# Shaping a helical minibinder against a Saprospira DUF7793 protein

The target, a DUF7793 domain-containing protein from Saprospira, possibly one domain of a longer chain: MAKKIDEFGQLEYWLLDNGILEIRTVGDKNKSKEISLEEIAYGVEVQQRLLEEEQQKIILLAEMSSMSKLSKSAKDFLKTEEGRKLNDFTLANALLVSNAFSRMLGNMLVGIVKSDYPVRIFSDREEAMKWLLSFRRP

The starting design, a 68-residue minibinder built on two helices: MSPETREQVEALRRAERAFRRRIVRRILEEAAANPGMTRRQVRRKLRRRLRRLRERYARMIRAVERAQ

This is the structural model for those sequences.
């Protein structure tokens, strides 16, 4: 069972029973979507809140199949020192993509965000979740 | 300040306002669920949480401005 813990703009934040935080895009999956700076910034607050509540770094599943690009403002912010600190909350990040556009965005994100944690692109949801859970070694 | 930087600052302010409303809602819901919580305790918790949010967003805004 999953619980929606927040939403803002075109993004929903779901906490899954297995402890994964999933970011879902809402709306028509046949349309490419641009992610804005304000959506990125709001997500920082959601992730920081979850870190404080759970007292452990986040395993993150980013469902990106309907996303194709970042706004210029969002890209520029992610390159700043404050933007790079966004990843201090994260233990691992799986980027779930289903098409060439979302894969290109995933590759761009990996290149823009220099992270100290594993980031990996997947096309299969179950494989992504299995990989993320391996970081929570029972 | 360049027009691009102004747009970035405004985007951060919009996000801050949205999250501010969520903090207020959460604290009021907590107060409603806890009849032992006084109005003074609610105000103190609210002021503390909103100050922390404001300070965090101020750092983000400065980071955007320094990237000029």
């Amino acid at each position: 069972m999953a619980k929606k813990i927040d939403e803002f703009g075109q993004l929903e934040y779901w906490l899954l029973d297995n402890g994964i935080l999933e970011i879902r895009t809402v709306g028509d999956k046949n349309k490419s979507k641009e992610i804005s700076l304000e959506e990125i910034a709001y997500g920082v607050e959601v992730q920081q809140r979850l870190l404080e509540e759970e007292q452990q770094k986040i395993i993150l599943l980013a469902e990106m199949s309907s996303m194709s690009k970042l706004s210029k403002s969002a890209k520029d912010f992610l390159k700043t020192e404050e933007g790079r600190k966004l990843n201090d909350f994260t233990l691992a990040n799986a980027l779930l993509v289903s098409n060439a556009f979302s894969r290109m965005l995933g590759n761009m994100l990996v290149g823009i965000v220099k992270s100290d944690y594993p980031v990996r692109i997947f096309s299969d949801r179950e494989e992504a979740m299995k990989w993320l859970l391996s970081f929570r070694r029972p | 300040m360049s027009p691009e930087t102004r747009e970035q600052v405004e985007a951060l302010r919009r996000a801050e306002r949205a999250f501010r409303r969520r903090i207020v809602r959460r604290i009021l819901e907590e107060a409603a669920a806890n009849p032992g919580m006084t109005r003074r305790q609610v105000r103190r918790k609210l002021r503390r949480r909103l100050r922390r949010l404001r300070e965090r967003y101020a750092r983000m805004i400065r980071a955007v401005e320094r990237a000029q």

The target site was mostly helical. It combined hydrophobic and aromatic residues, including Leu37, Ala41, Tyr42, Val44, Val46 and Phe77, with glutamates at 38, 45, 52, 53, 81 and 82 and the basic Arg49 and Lys85. A strand running from Ile5 to Phe8 also contributed.

All structures and binding outcomes described here were computed, and none was measured. Each candidate was made from the current lead, the best design up to that point, and compared with it. The first lead was the starting design, which the model could not place reliably on the target.

## 1. Ala15 and Arg22

The first candidate put tyrosine in place of both Ala15 and Arg22 in the binder's first helix. Neither original residue had a known partner. Predicted binding was reduced, and the binder's position remained uncertain. Two bulky rings had been added and a positive charge removed, but the effects could not be separated.

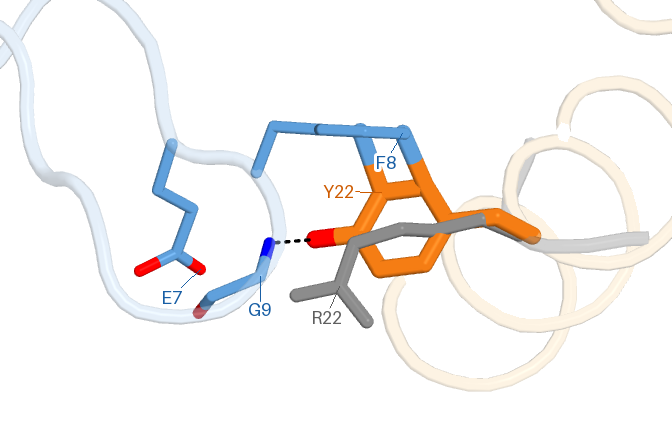
Tyrosine (orange) in place of Arg22 (gray), with target Glu7, Phe8 and Gly9 in blue and the old binder laid onto the new pose. These views use one predicted model apiece and draw its polar contacts as dashes; the description keeps to bonds found in a majority of the models.

## 2. Ala63

Methionine went in place of Ala63, a small second-helix residue with no established contacts. This candidate was less likely to bind, by the model. With no dependable pose, the cause was unclear, although a long side chain may have needed more room than was available.

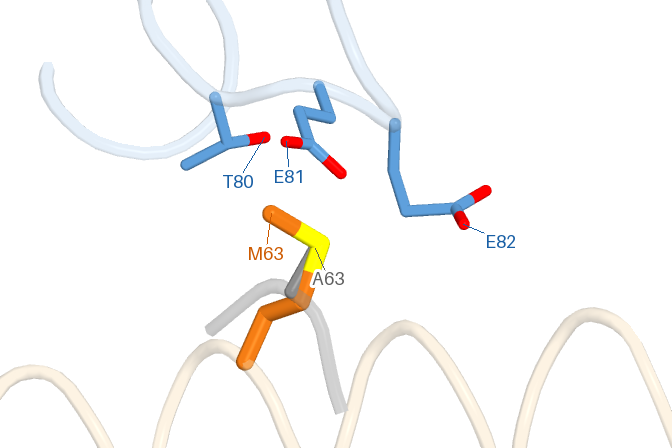
Methionine in place of Ala63, with target Thr80, Glu81 and Glu82.

## 3. Gln8

Early in the first helix, tryptophan was tried in place of Gln8, whose partners were also undefined. The swap was predicted to impair binding. The large indole ring brought no settled interface, so contacts offered no explanation.

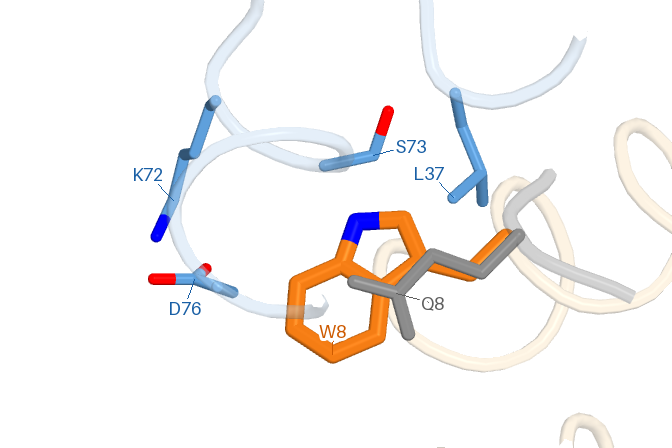
Tryptophan in place of Gln8, with target Leu37, Lys72, Ser73 and Asp76.

## 4. Met60

The next candidate carried proline in place of Met60, in the second helix, where no contacts could yet be assigned. It was expected to be a weaker binder, and its placement stayed unresolved. Proline lacks the backbone hydrogen-bond donor that a helix uses, and it also gives up methionine's reach. Either could have mattered.

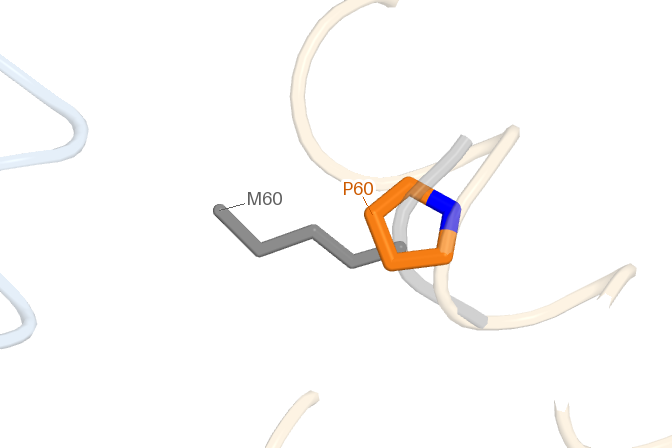
Proline in place of Met60, with the old binder laid onto the new pose and no target residue near enough to draw.

## 5. Gln8 and Arg59

Leucine in place of Gln8 was combined with lysine in place of Arg59, one swap in each helix of the still unplaced binder. The pair was predicted to be damaging. The first removed a polar amide and the second preserved a positive charge, but no trustworthy complex emerged to show which was responsible.

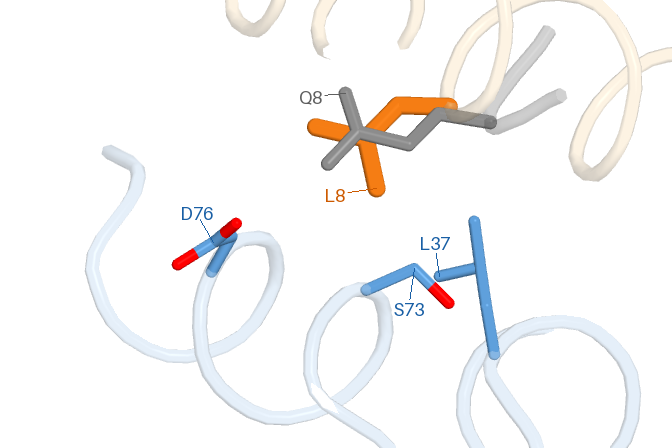
Leucine in place of Gln8, with target Leu37, Ser73 and Asp76.

## 6. Met60

Valine was tried in place of Met60, still without known target partners. Predicted binding fell, and the pose remained uncertain. Valine and proline are both shorter than methionine and less comfortable in a helix, suggesting that this position preferred a long, helix-friendly side chain.

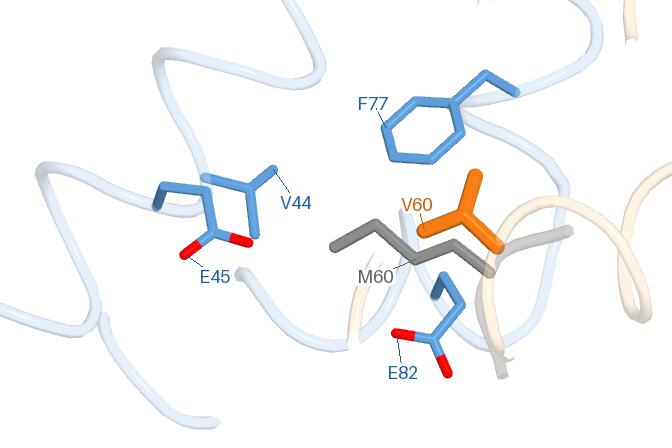
Valine in place of Met60, with target Val44, Glu45, Phe77 and Glu82.

## 7. Arg59 and Gln68

Asparagine went in place of both Arg59, in the second helix, and Gln68, at the binder's tail. Neither had defined contacts. This candidate was more likely to bind, by the model, and became the current lead.

The binder now had a credible position on the target. Asn59 rested against target Glu82, while Asn68 found no lasting partner. A compact, neutral amide may have fitted beside Glu82 better than a long basic side chain, but the gain belonged to the pair, since neither swap was tested alone.

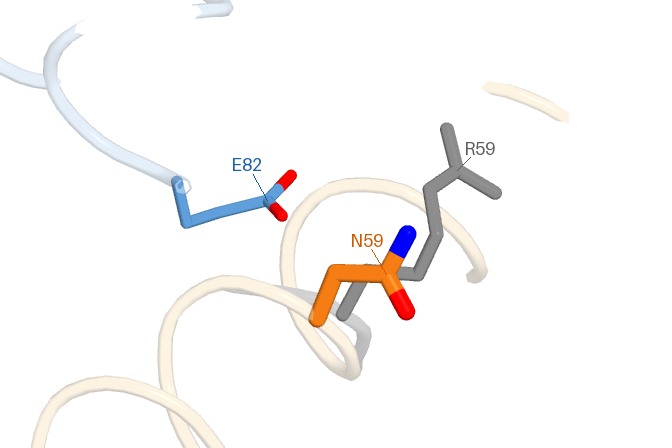
Asparagine in place of Arg59, with target Glu82.

## 8. Arg14

Alanine was put in place of Arg14, a first-helix residue that lay against target Glu38 and formed a salt bridge with it. Predicted binding was sharply reduced, and the model could no longer place the binder. A long, positively charged side chain near this acidic spot probably helped orient the helix, which a methyl group could not do.

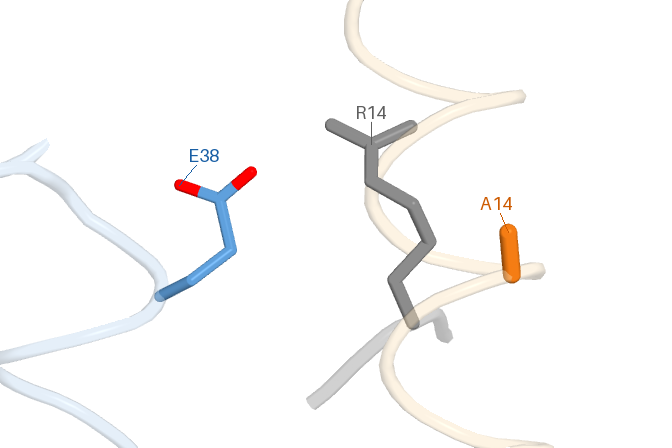
Alanine in place of Arg14, with target Glu38.

## 9. Arg14 and Arg56

This candidate had methionine in place of Arg14, the partner of target Glu38, and tyrosine in place of Arg56. From the second helix, Arg56 had touched target Glu45, Gln48 and Leu86, making a salt bridge to the first and a hydrogen bond to the second.

The result was expected to be a much weaker binder, and it had no reliable pose. Losing two positive charges opposite glutamates was a plausible cause, though the share due to each swap was unknown.

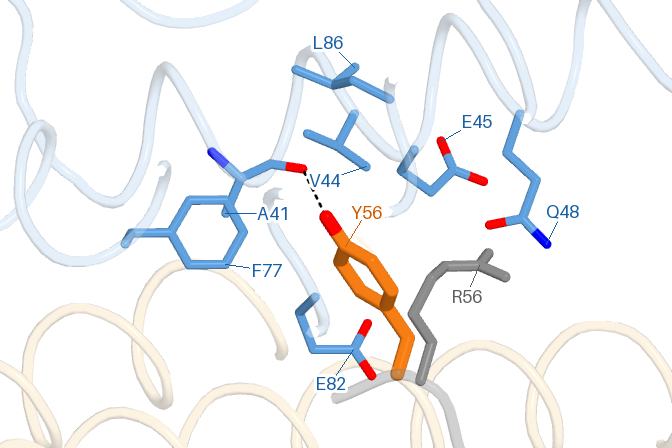
Tyrosine in place of Arg56, with target residues including Glu45, Gln48 and Leu86.

## 10. Ala18

Phenylalanine was introduced in place of Ala18, which sat in the first helix against target Phe8. The swap was predicted to be highly damaging, and the defined interface disappeared. Aromatic rings often pair well, but a surface already within reach of alanine probably left no space for another ring.

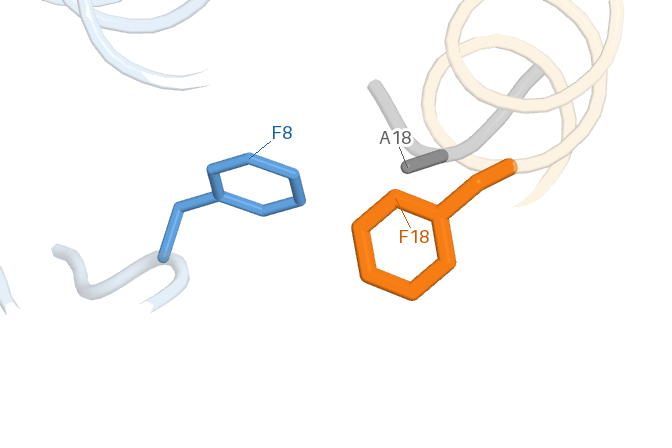
Phenylalanine in place of Ala18, with target Phe8.

## 11. Arg22

Aspartate went in place of Arg22, which only brushed target Asp6, Glu7 and Tyr42 from the first helix. The charge reversal was predicted to impair binding, and the pose became uncertain. Even with little direct contact, a positive charge probably suited these acidic neighbours, whereas aspartate would repel them. The earlier tyrosine candidate had also lacked that charge.

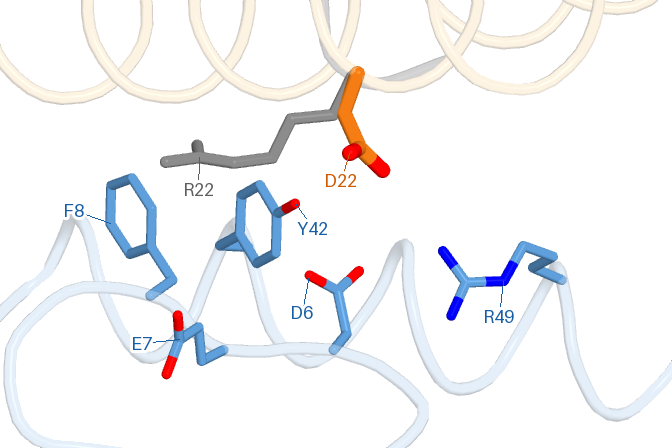
Aspartate in place of Arg22, with target Asp6, Glu7, Phe8, Tyr42 and Arg49.

## 12. Gln8 and Val64

Leucine in place of Gln8 was now paired with isoleucine in place of Val64. In the current lead, Gln8 lay against target Leu37 and Ser73, and Val64, in the second helix, grazed target Phe77.

The candidate was far less likely to bind, by the model, and lost its settled placement. Every candidate replacing Gln8 had fared worse, hinting that a polar amide suited the spot beside Ser73. Leucine was never tried alone, however, and the larger isoleucine could have contributed.

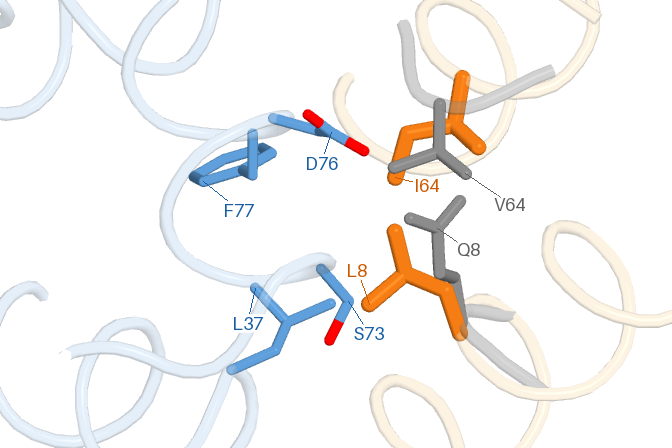
Leucine in place of Gln8 and isoleucine in place of Val64, laid onto the earlier design's pose, with target Leu37, Ser73, Asp76 and Phe77.

## 13. Arg26 and Arg52

Alanine in place of Arg26 was combined with phenylalanine in place of Arg52. In the first helix, Arg26 formed a salt bridge with target Glu53 while lying against the like-charged target Arg49. In the second, Arg52 paired with target Glu52.

Predicted binding was reduced, with no dependable complex remaining. Any relief from repulsion near Arg49 was apparently outweighed, perhaps by the loss of both salt bridges. Neither swap could be blamed individually.

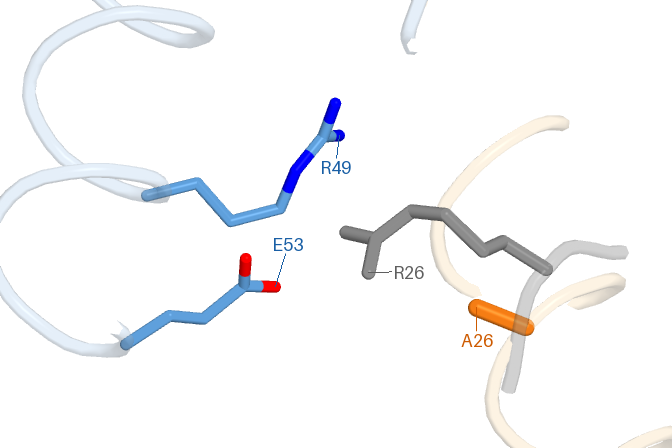
Alanine in place of Arg26, with target Arg49 and Glu53.

## 14. Leu53

Serine was put in place of Leu53, a second-helix residue pressed against target Glu45. Predicted binding was greatly improved, and this candidate became the current lead.

Ser53 made only glancing contact with Glu45. Across the binder, Ala15 gained contacts with target Phe8 and Tyr42, while Arg14 kept its salt bridge to target Glu38 but no longer lay closely against it. Removing a bulky hydrophobic group beside a carboxylate may have let the helices settle more favorably, so that a smaller side chain benefited the wider interface.

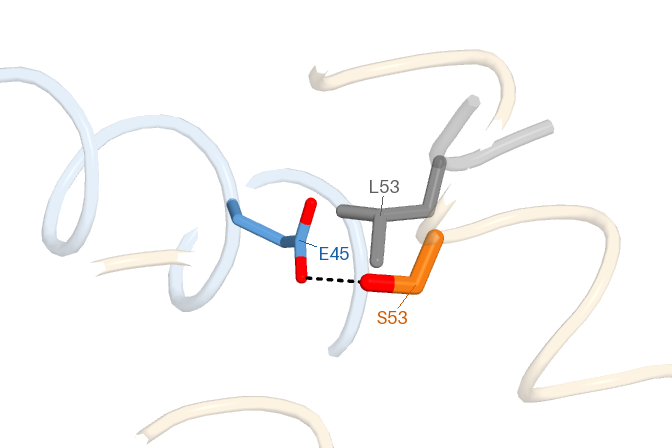
Serine in place of Leu53, with target Glu45.

## 15. Leu12

Glycine went in place of Leu12, which met target Leu37 from the first helix. This was expected to be a far weaker binder, and the model lost track of where it sat. Glycine removed a hydrophobic contact and tends to loosen helices, and both effects probably counted.

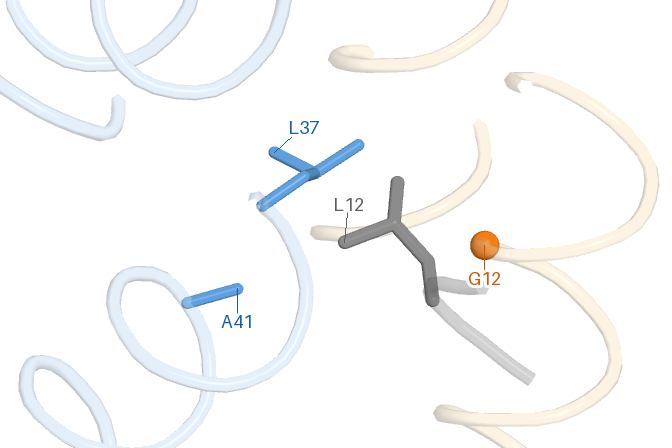
Glycine in place of Leu12, with target Leu37 and Ala41.

## 16. Arg14

Lysine was tried in place of Arg14, which still formed its salt bridge with target Glu38. The swap was predicted to be tolerated, with essentially no change, and the current lead was retained.

Lys14 lacked the salt bridge and only skimmed target Phe8. Set beside the alanine and methionine candidates, this suggested that positive charge in the area mattered more than one exact pairing, although those swaps had been made on an earlier lead.

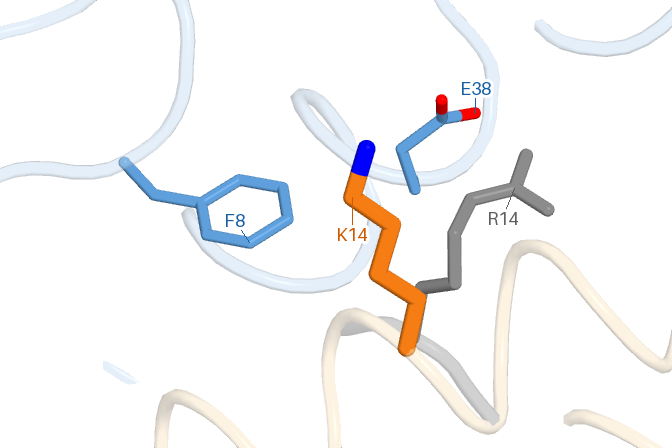
Lysine in place of Arg14, with target Phe8 and Glu38.

## 17. Tyr57

Phenylalanine was placed in the second helix in place of Tyr57, which leaned on target Glu45. The swap was predicted to be advantageous and was carried forward.

Phe57 kept the Glu45 contact. Its neighbour Arg56 gained a salt bridge with target Glu52, while Ala15 lost touch with target Phe8. The ring therefore seemed sufficient, and removing the hydroxyl may have allowed a small, favorable shift, although the contacts did not establish why.

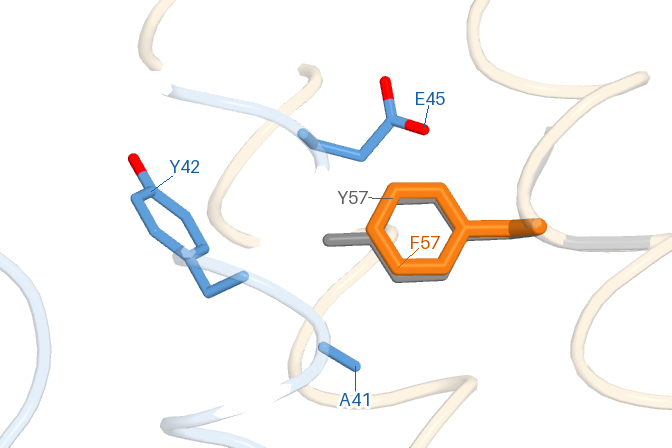
Phenylalanine in place of Tyr57, with target Ala41, Tyr42 and Glu45.

## The resulting design

The best design overall: MSPETREQVEALRRAERAFRRRIVRRILEEAAANPGMTRRQVRRKLRRRLRRSRERFANMIRAVERAN

It carried serine in place of Leu53, phenylalanine in place of Tyr57, and asparagine in place of both Arg59 and Gln68. By the model, it was far more likely to bind than the starting design, and its interface was predicted with confidence.

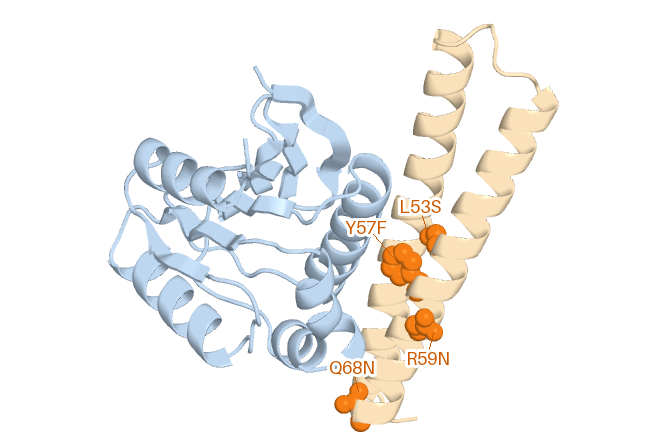
The final complex, with the target pale blue, the binder pale orange and the side chains that differ from the start as orange spheres.

## What this target wants from a binder

The predictions favored a hydrophobic centre spanning both binder helices. Leu12 met target Leu37, and Met60 reached target Ala41, Val44, Glu45, Phe77 and Glu82. Phe19, which was never varied, covered target Tyr42, Glu45, Val46 and Arg49. Phe57 supplied a plain aromatic ring beside target Glu45.

Around this centre, the model favored positive charges facing target acids: Arg14 with Glu38, Arg22 with Asp6, Arg26 with Glu53, Arg52 and Arg56 with Glu52, and Arg66 with Glu81. Arg26 also hydrogen-bonded to the backbone of target Ile5. Lysine served as well as arginine at position 14, while the evidence for binder positions 26, 52 and 56 came from paired swaps, and Arg66 went untested.

Close approaches appeared to need small side chains: alanine at binder positions 11, 15, 18 and 63, with the clearest evidence at 18 and 63, and serine at 53. Polar amides were favored at binder positions 8 and 59, the latter only as part of a pair. The predictions argued against adding bulk at these tight spots, neutralizing or reversing the charges that faced acids, and shortening the hydrophobic side chains at 12 and 60.